# A nanobody on the helical face of NfuA

The binder covers a largely helical surface of the Fe/S biogenesis protein NfuA from Eubacteriales, where exposed methionines lie among polar and charged side chains.

Target sequence: MNVEQRIEAILEEKVRPMLRSHGGEVRLDGYADGVVSVELLGACSGCPSADLSTRGMIEDILRAEVPEVTSVELTQAVDPELLAFARKLLGHETD

Starting nanobody: EVQLVESGGGVVQPGGSLRLSCVASRIIDDDNMFAWYRQTPGNQRDWLATIFGASVTAYADSVKGRFTVSRDNAKNTVYLQMNSLRPEDTALYYCRDYDTGYWGQGTLVTVSS

Structure prediction before any mutation:
């Protein structure tokens, strides 16, 4: 199996059961040069503290089980509050 | 100031068992995620086991079938039951609270004949 296939297998075996038990899910978006990109979905998504904790867990698990992995990044869409703040700074509309 | 306290380490013979405890200084519940790691001199900490919620767990392949993580929220405690210990399990064992990012101070396990 290539590295991406091995990452997917570890996510299915060791990560997804934990996320699914609380209504969450993870999608593998890609892998390049040691960096794994994932998207958090469902009940576990959208809270910055919870998203960072889950990213940390996935990173620790993948680094232990897939030697090529060095880090995990979230590829979630921009935080809605951050997006709203950025649009306000750019002066596009009434508040 | 200490947010997590590990205990239960000691010296055991190969094949022996130990139960480690990690007491949190805060109230914990089923939304909290904890993990156990170990570290030998000159090496990074290695992930061993994670518990999420009441009983959803994952294990590193090196310890699967021998180690069991559990929790007792009423006591603010996470446990690591270690069975069938081997000399290569000798290490400083840490727990980590993923919600705060804190590590405990560690508890030493020595497996020696």
């Amino acid at each position: 199996m290539n590295v991406e296939q091995r990452i997917e297998a570890i996510l299915e075996e060791k990560v997804r059961p934990m996320l699914r038990s609380h209504g969450g899910e993870v999608r593998l978006d890609g892998y390049a040069d040691g960096v794994v990109s994932v998207e958090l979905l469902g009940a576990c998504s959208g809270c910055p503290s919870a998203d960072l904790s889950t990213r940390g867990m996935i990173e620790d698990i993948l680094r232990a089980e897939v030697p090529e992995v060095t880090s995990v990044e979230l590829t979630q869409a921009v935080d809605p509050e951050l997006l709203a703040f950025a649009r306000k700074l750019l002066g596009h509309e009434t508040d | 100031e200490v947010q997590l306290v590990e205990s239960g380490g000691g010296v055991v013979q190969p094949g022996g068992s130990l139960r480690l405890s990690c007491v949190a200084s805060r109230i914990i519940d089923d939304d909290n995620m904890f993990a156990w790691y170990r570290q030998t001199p000159g090496n990074q900490r290695d992930w061993l086991a994670t518990i999420f919620g009441a009983s959803v767990t994952a294990y590193a392949d090196s310890v699967k079938g021998r180690f069991t993580v559990s929790r007792d929220n009423a006591k603010n405690t996470v446990y690591l039951q270690m069975n069938s210990l081997r000399p290569e399990d000798t290490a400083l064992y840490y727990c980590r609270d993923y919600d705060t990012g804190y590590w405990g101070q560690g508890t030493l396990v020595t497996v020696s004949s």

Numbering runs sequentially along each chain and follows no antibody scheme. All structures and outcomes here are computed, and none is measured. Each step mutates the incumbent, the best binder so far, and is compared with it.

## 1. Positions 31 and 53

The mutations are D to E at position 31 in CDR1 and G to D at position 53 in CDR2. Binder D31 has no stable contact, and binder G53 grazes target H22. This variant is predicted to bind about as tightly as the incumbent, which stays. Neither new acid finds a steady partner, probably explaining the indifference.

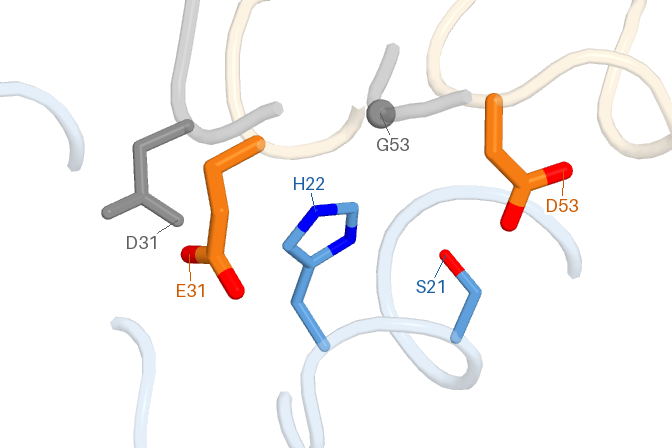
G to D at position 53 and D to E at position 31, with old side chains gray, new ones orange, and target S21 and H22 blue. Throughout, dashed lines are the polar contacts of just the one model drawn; a bond that most other predictions lack is treated as absent in the text.

## 2. Position 59

Y to T at position 59 changes a CDR2 residue whose backbone hydrogen-bonds to target K14. Think of it as a predicted upgrade to binding, and it is carried forward. The bond persists and binder A58 now reaches target M18, although binder K64 nears the like-charged target K14. The smaller side chain may let this strand settle better.

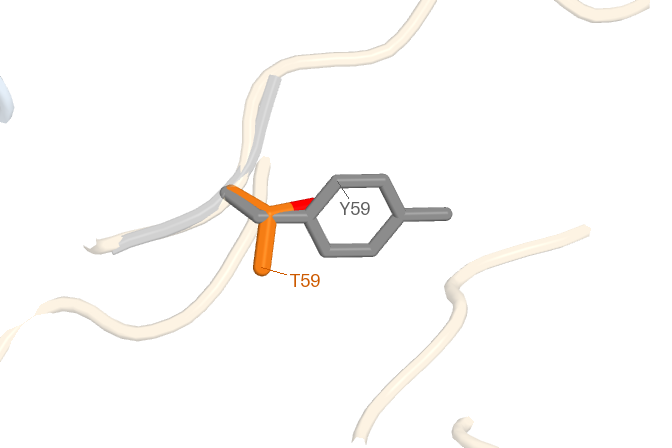
Y to T at position 59, with no target residue close enough to draw.

## 3. Positions 52 and 54

CDR2 takes F to N at position 52 and A to G at position 54. Binder F52 rests against target M18 and H22, while A54 has no steady contact. In the model, the pair favors binding, and both are kept. Binder N52 still touches target M18 and hydrogen-bonds to its backbone and to target S21. Binder G54 brushes target H22, and binder V56 loses target S21. An amide plausibly suits this polar edge, though the glycine may contribute too.

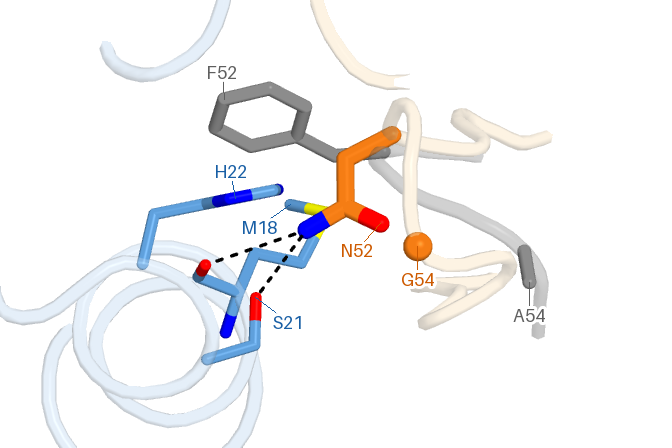
F to N at position 52 and A to G at position 54, beside target M18, S21 and H22.

## 4. Position 98

Y to G at position 98 removes a CDR3 ring that lies across target G56, M57 and D60. The tyrosine also hydrogen-bonds to target D60 and, through its backbone, to target S53. Built from the incumbent, this variant is the weaker predicted binder and is dropped. Glycine only skims target S53, and small gains elsewhere apparently cannot replace the ring and its bonds.

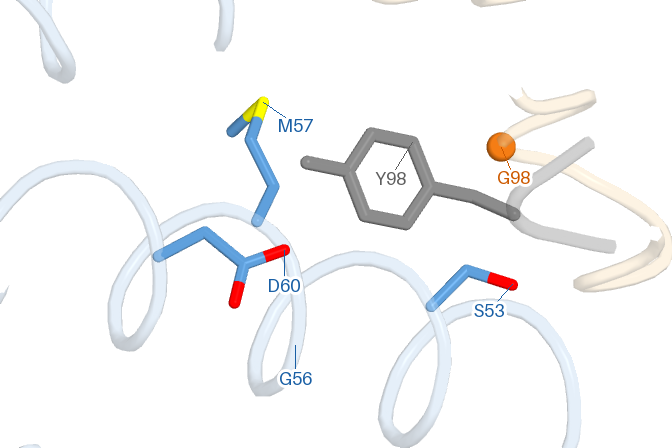
Y to G at position 98, facing target S53, G56, M57 and D60.

## 5. Positions 30 and 50

D to M at position 30 accompanies T to F at position 50. Binder D30 grazes target H22, and T50 sits against target M18. Together they are a computed loss for binding, so neither is kept. Binder M30 finds no partner, while F50 spreads over target M18, M57, D60 and I61. Binder N52 loses its bond to the target M18 backbone, and binder Y98 its bond to target S53, suggesting that the ring displaces its neighbors.

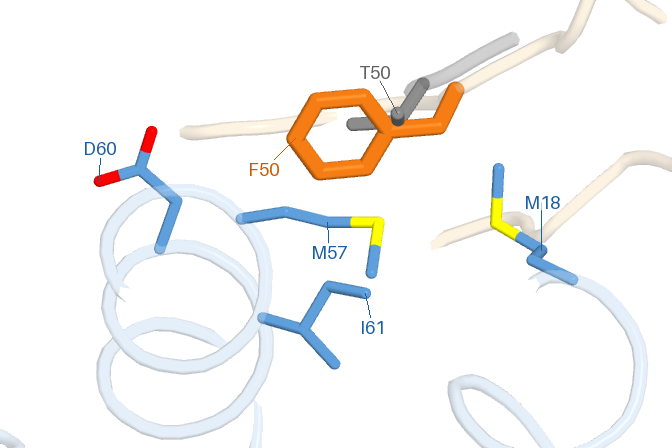
T to F at position 50, among target M18, M57, D60 and I61.

## 6. Positions 52 and 58

This step combines N to F at position 52 with A to W at position 58. Binder N52 bonds to target M18 and S21, and A58 nestles against target K14 and M18. The thing to know is that the pair greatly weakens the modelled interaction, and the incumbent stands. Binder F52 trades its bonds for packing on target M18 and H22. Binder W58 adds target M57, I61 and a bond to the target K14 backbone, but binder T50, V56 and T59 each lose a contact. Crowding and lost hydrogen bonds may both matter.

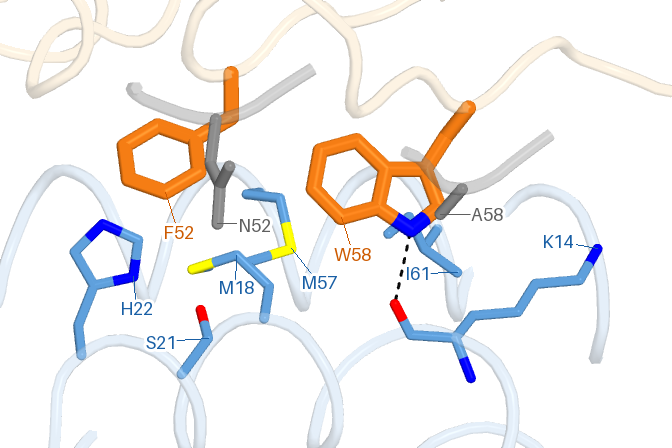
A to W at position 58 and N to F at position 52, with target K14, M18, S21, H22, M57 and I61.

## 7. Position 53

G to L at position 53 replaces the residue that brushes target H22. Taken alone, it is expected to leave binding about as tight as before, and it is not adopted. Leucine makes the same glancing contact, so this position seems peripheral.

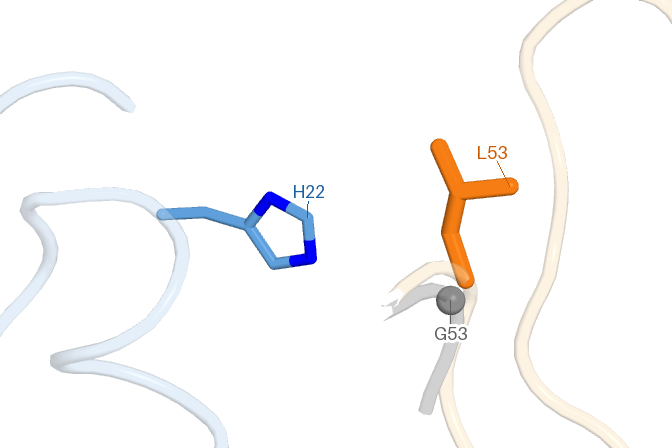
G to L at position 53, near target H22.

## 8. Positions 56 and 98

V to Y at position 56 comes with Y to K at position 98. Binder V56 covers target P17 and M18, while Y98 spans target S53, G56, M57 and D60. Think of these as a severe predicted downgrade, and both are discarded. The binder cannot be placed reliably, so its new contacts are unknown. Disturbing two packing sites at once may be the cause.

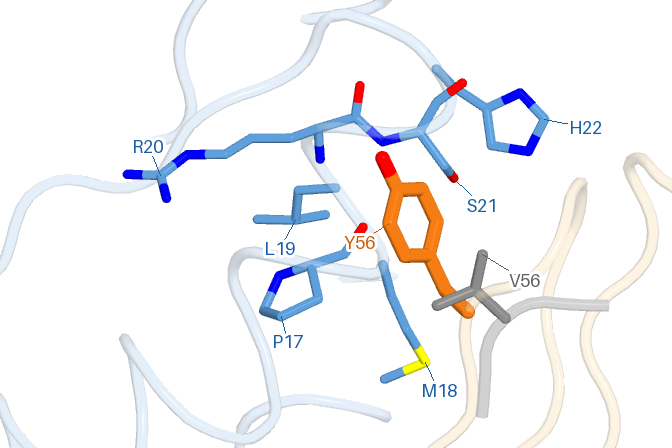
V to Y at position 56, with the variant laid onto the earlier pose beside target P17 through H22.

## 9. Positions 29 and 30

CDR1 takes D to S at position 29 and D to I at position 30. Binder D29 has no lasting contact, and D30 only skims target H22. These mutations are predicted to favor binding and join the incumbent. Neither new residue touches the target steadily, so contacts do not explain the gain. Less charge repulsion within this acidic loop is one possibility.

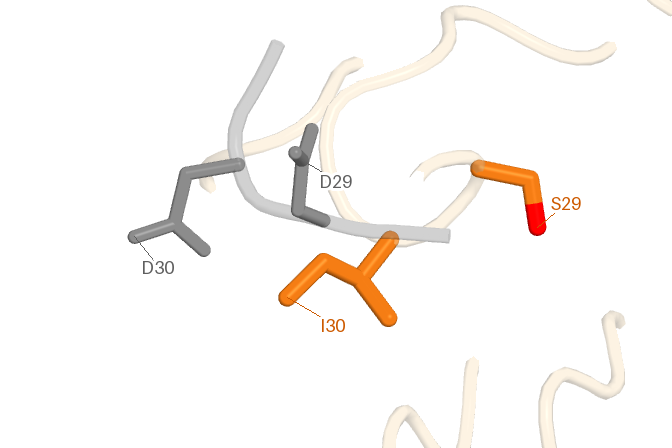
D to I at position 30 and D to S at position 29, with the old binder laid onto the new pose and no target residue near enough to draw.

## 10. Positions 33 and 58

The mutations are M to K at position 33 and A to F at position 58. Binder M33 leans on target S53 and M57, and A58 on target K14 and M18. The resulting variant is by far the weaker binder in the prediction and is set aside. No dependable pose emerges. A charge against methionine or a ring in a tight space could each be responsible.

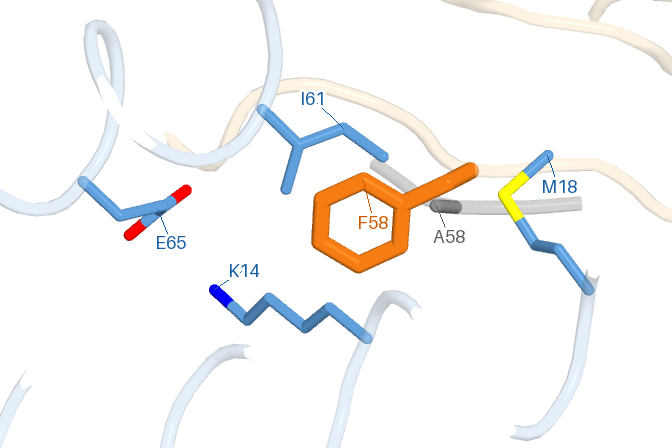
A to F at position 58, with target K14, M18, I61 and E65.

## 11. Positions 56 and 59

V to I at position 56 is paired with T to Y at position 59. Binder V56 touches target P17 and M18, and the T59 backbone bonds to target K14. The pair is a large predicted loss and is not kept. Both positions retain their contacts, with only modest shifts elsewhere, which hardly explains the size of the drop. Undoing step 2 probably contributes.

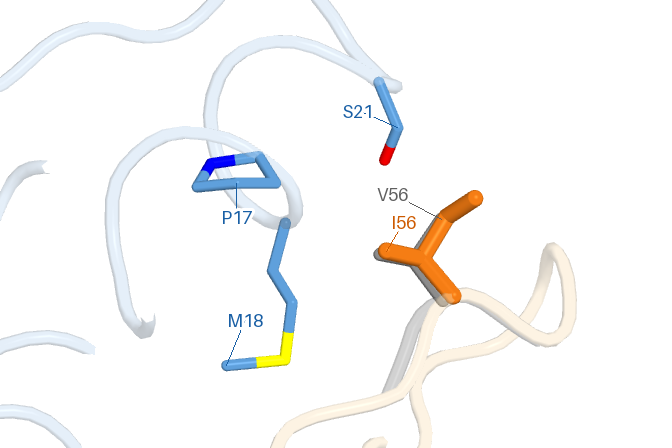
V to I at position 56, beside target P17, M18 and S21.

## 12. Positions 99 and 100

CDR3 takes D to L at position 99 and T to S at position 100. Binder D99 hydrogen-bonds to target S53, while T100 has no regular partner. The computed interaction is essentially unchanged, so the incumbent remains. Binder L99 meets target S49, S100 stays free, and binder Y98 swaps its bond to target S53 for packing. The new packing may offset the lost bonds.

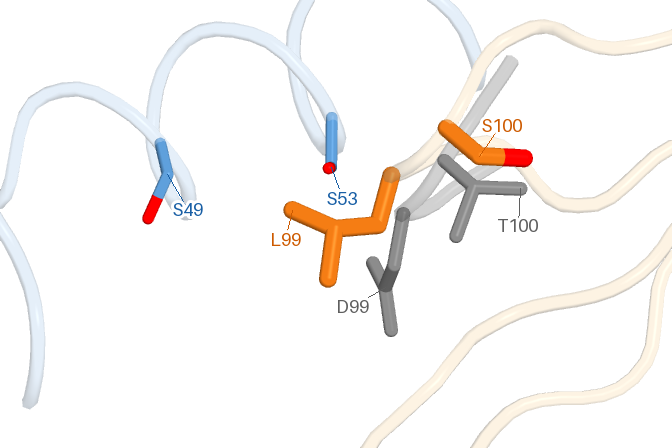
D to L at position 99 and T to S at position 100, near target S49 and S53.

## 13. Positions 30 and 56

I to D at position 30 is combined with V to I at position 56. Binder I30 has no steady contact, and V56 rests on target P17 and M18. This variant is predicted to bind less tightly than the incumbent and is dropped. Binder D30 grazes target H22, and I56 keeps the valine's partners. The contacts reveal little, and either the restored acid or the extra bulk could be costly.

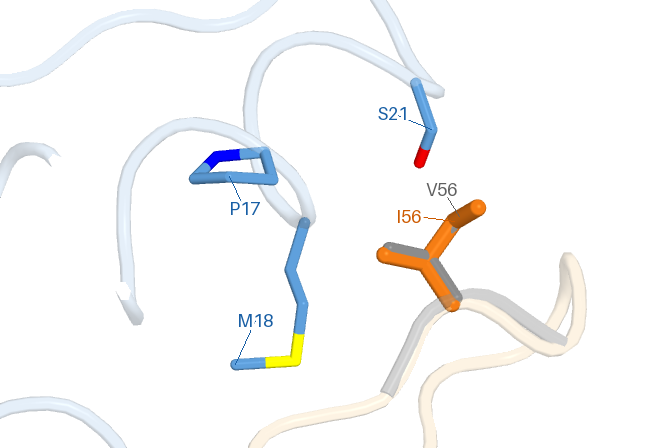
V to I at position 56, against target P17, M18 and S21.

## 14. Positions 56 and 58

CDR2 takes V to N at position 56 and A to W at position 58. Both old residues touch target M18, with binder V56 also on target P17 and binder A58 on target K14. Think of this as a steep downgrade in predicted binding, and the incumbent holds. The pose shifts, with binder N56 leaving target P17 and W58 making the same contacts as in step 6. Binder N52 loses both hydrogen bonds and binder T50 loses target M18, suggesting that tryptophan pries the strand out of place.

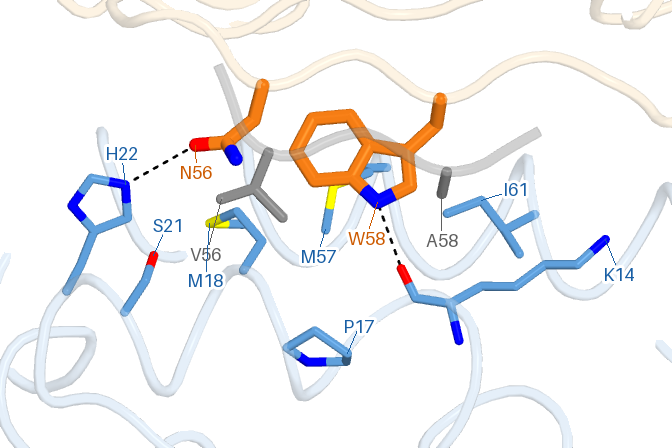
A to W at position 58 and V to N at position 56, with target K14, P17, M18, S21, H22, M57 and I61.

## 15. Positions 56 and 98

V to P at position 56 accompanies Y to L at position 98. Binder V56 lies on target P17 and M18, and Y98 on target S53, G56, M57 and D60. The combination strongly disfavors modelled binding and is discarded. Binder P56 adds target S21, while L98 keeps target S53 and M57 but loses target G56 and D60. Leucine lacks the hydroxyl that can bond to an acid, and proline may also strain CDR2.

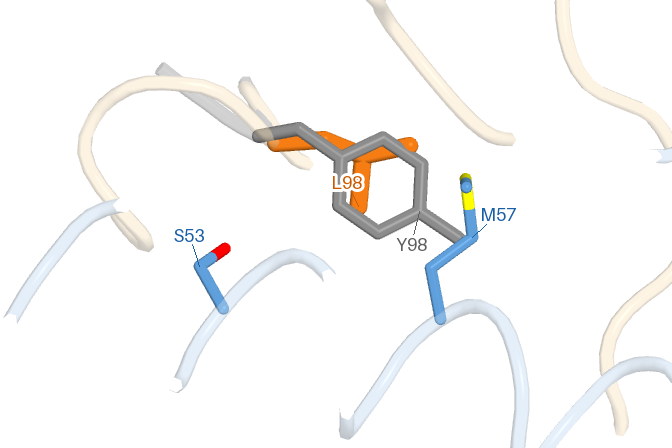
Y to L at position 98, with the old binder laid onto the new pose near target S53 and M57.

## 16. Position 59

T to P at position 59 again alters the residue whose backbone bonds to target K14. This variant is predicted to be a much weaker binder and is not retained. The bond survives, though binder Y98 slips off target G56. Contacts explain little here, but proline's constrained backbone may distort the strand.

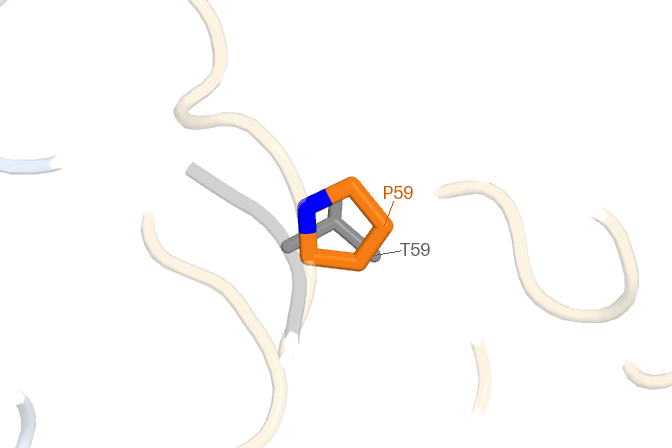
T to P at position 59, with no target residue within drawing range.

## 17. Positions 33 and 54

The mutations are M to L at position 33 and G to E at position 54. Binder M33 contacts target S53 and M57, and G54 brushes target H22. They are a predicted loss for binding, and the incumbent stays. Binder L33 keeps only target M57, while E54 settles against target S21 and H22. Leucine's shorter reach or the loss of glycine's flexibility could account for it.

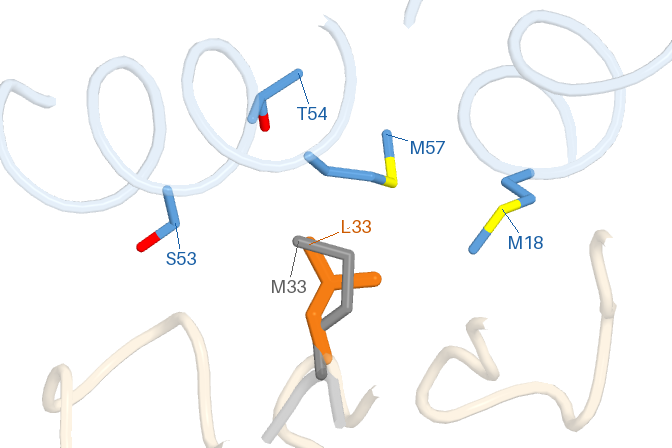
M to L at position 33, with target M18, S53, T54 and M57.

## The resulting design

The best design comes from step 9 and carries S29, I30, N52, G54 and T59. It is predicted to bind far better than the starting nanobody, with a confidently modelled interface.

Final nanobody: EVQLVESGGGVVQPGGSLRLSCVASRIISIDNMFAWYRQTPGNQRDWLATINGGSVTATADSVKGRFTVSRDNAKNTVYLQMNSLRPEDTALYYCRDYDTGYWGQGTLVTVSS

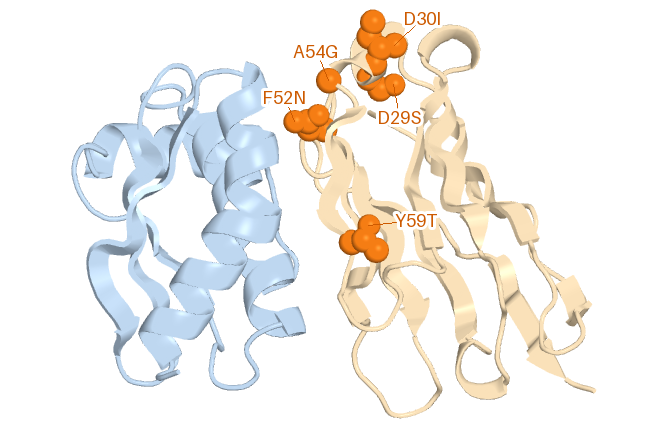
The whole complex, with the target pale blue, the binder pale orange and side chains that differ from the start as orange spheres.

## What this target wants

Around target K14, P17 and M18, the predictions favor compact side chains: binder T50, V56, A58 and T59. At the adjoining polar edge they favor binder N52, bonding to target M18 and S21, together with binder G54. Across target S53, M57 and D60, they favor the flexible binder M33 and the ring and hydroxyl of binder Y98.

Several untested binder residues also carry the modelled interface. Binder Y37 and R96 engage target D60, binder Q44 bonds to target R63, and binder W47 covers target D60, I61 and A64. Binder D61 and K64 form salt bridges with target K14 and E13, respectively.

The predictions argue against glycine at binder position 98 and proline or tyrosine at 59. Large rings at 50, 56 or 58, other replacements at 33 or 56, and aspartates at 29 and 30 also look unfavorable, though that evidence comes only from paired mutations. Binder positions 31, 53, 99 and 100 appear tolerant. Extra bulk that adds contacts while displacing its neighbors does not improve predicted binding here.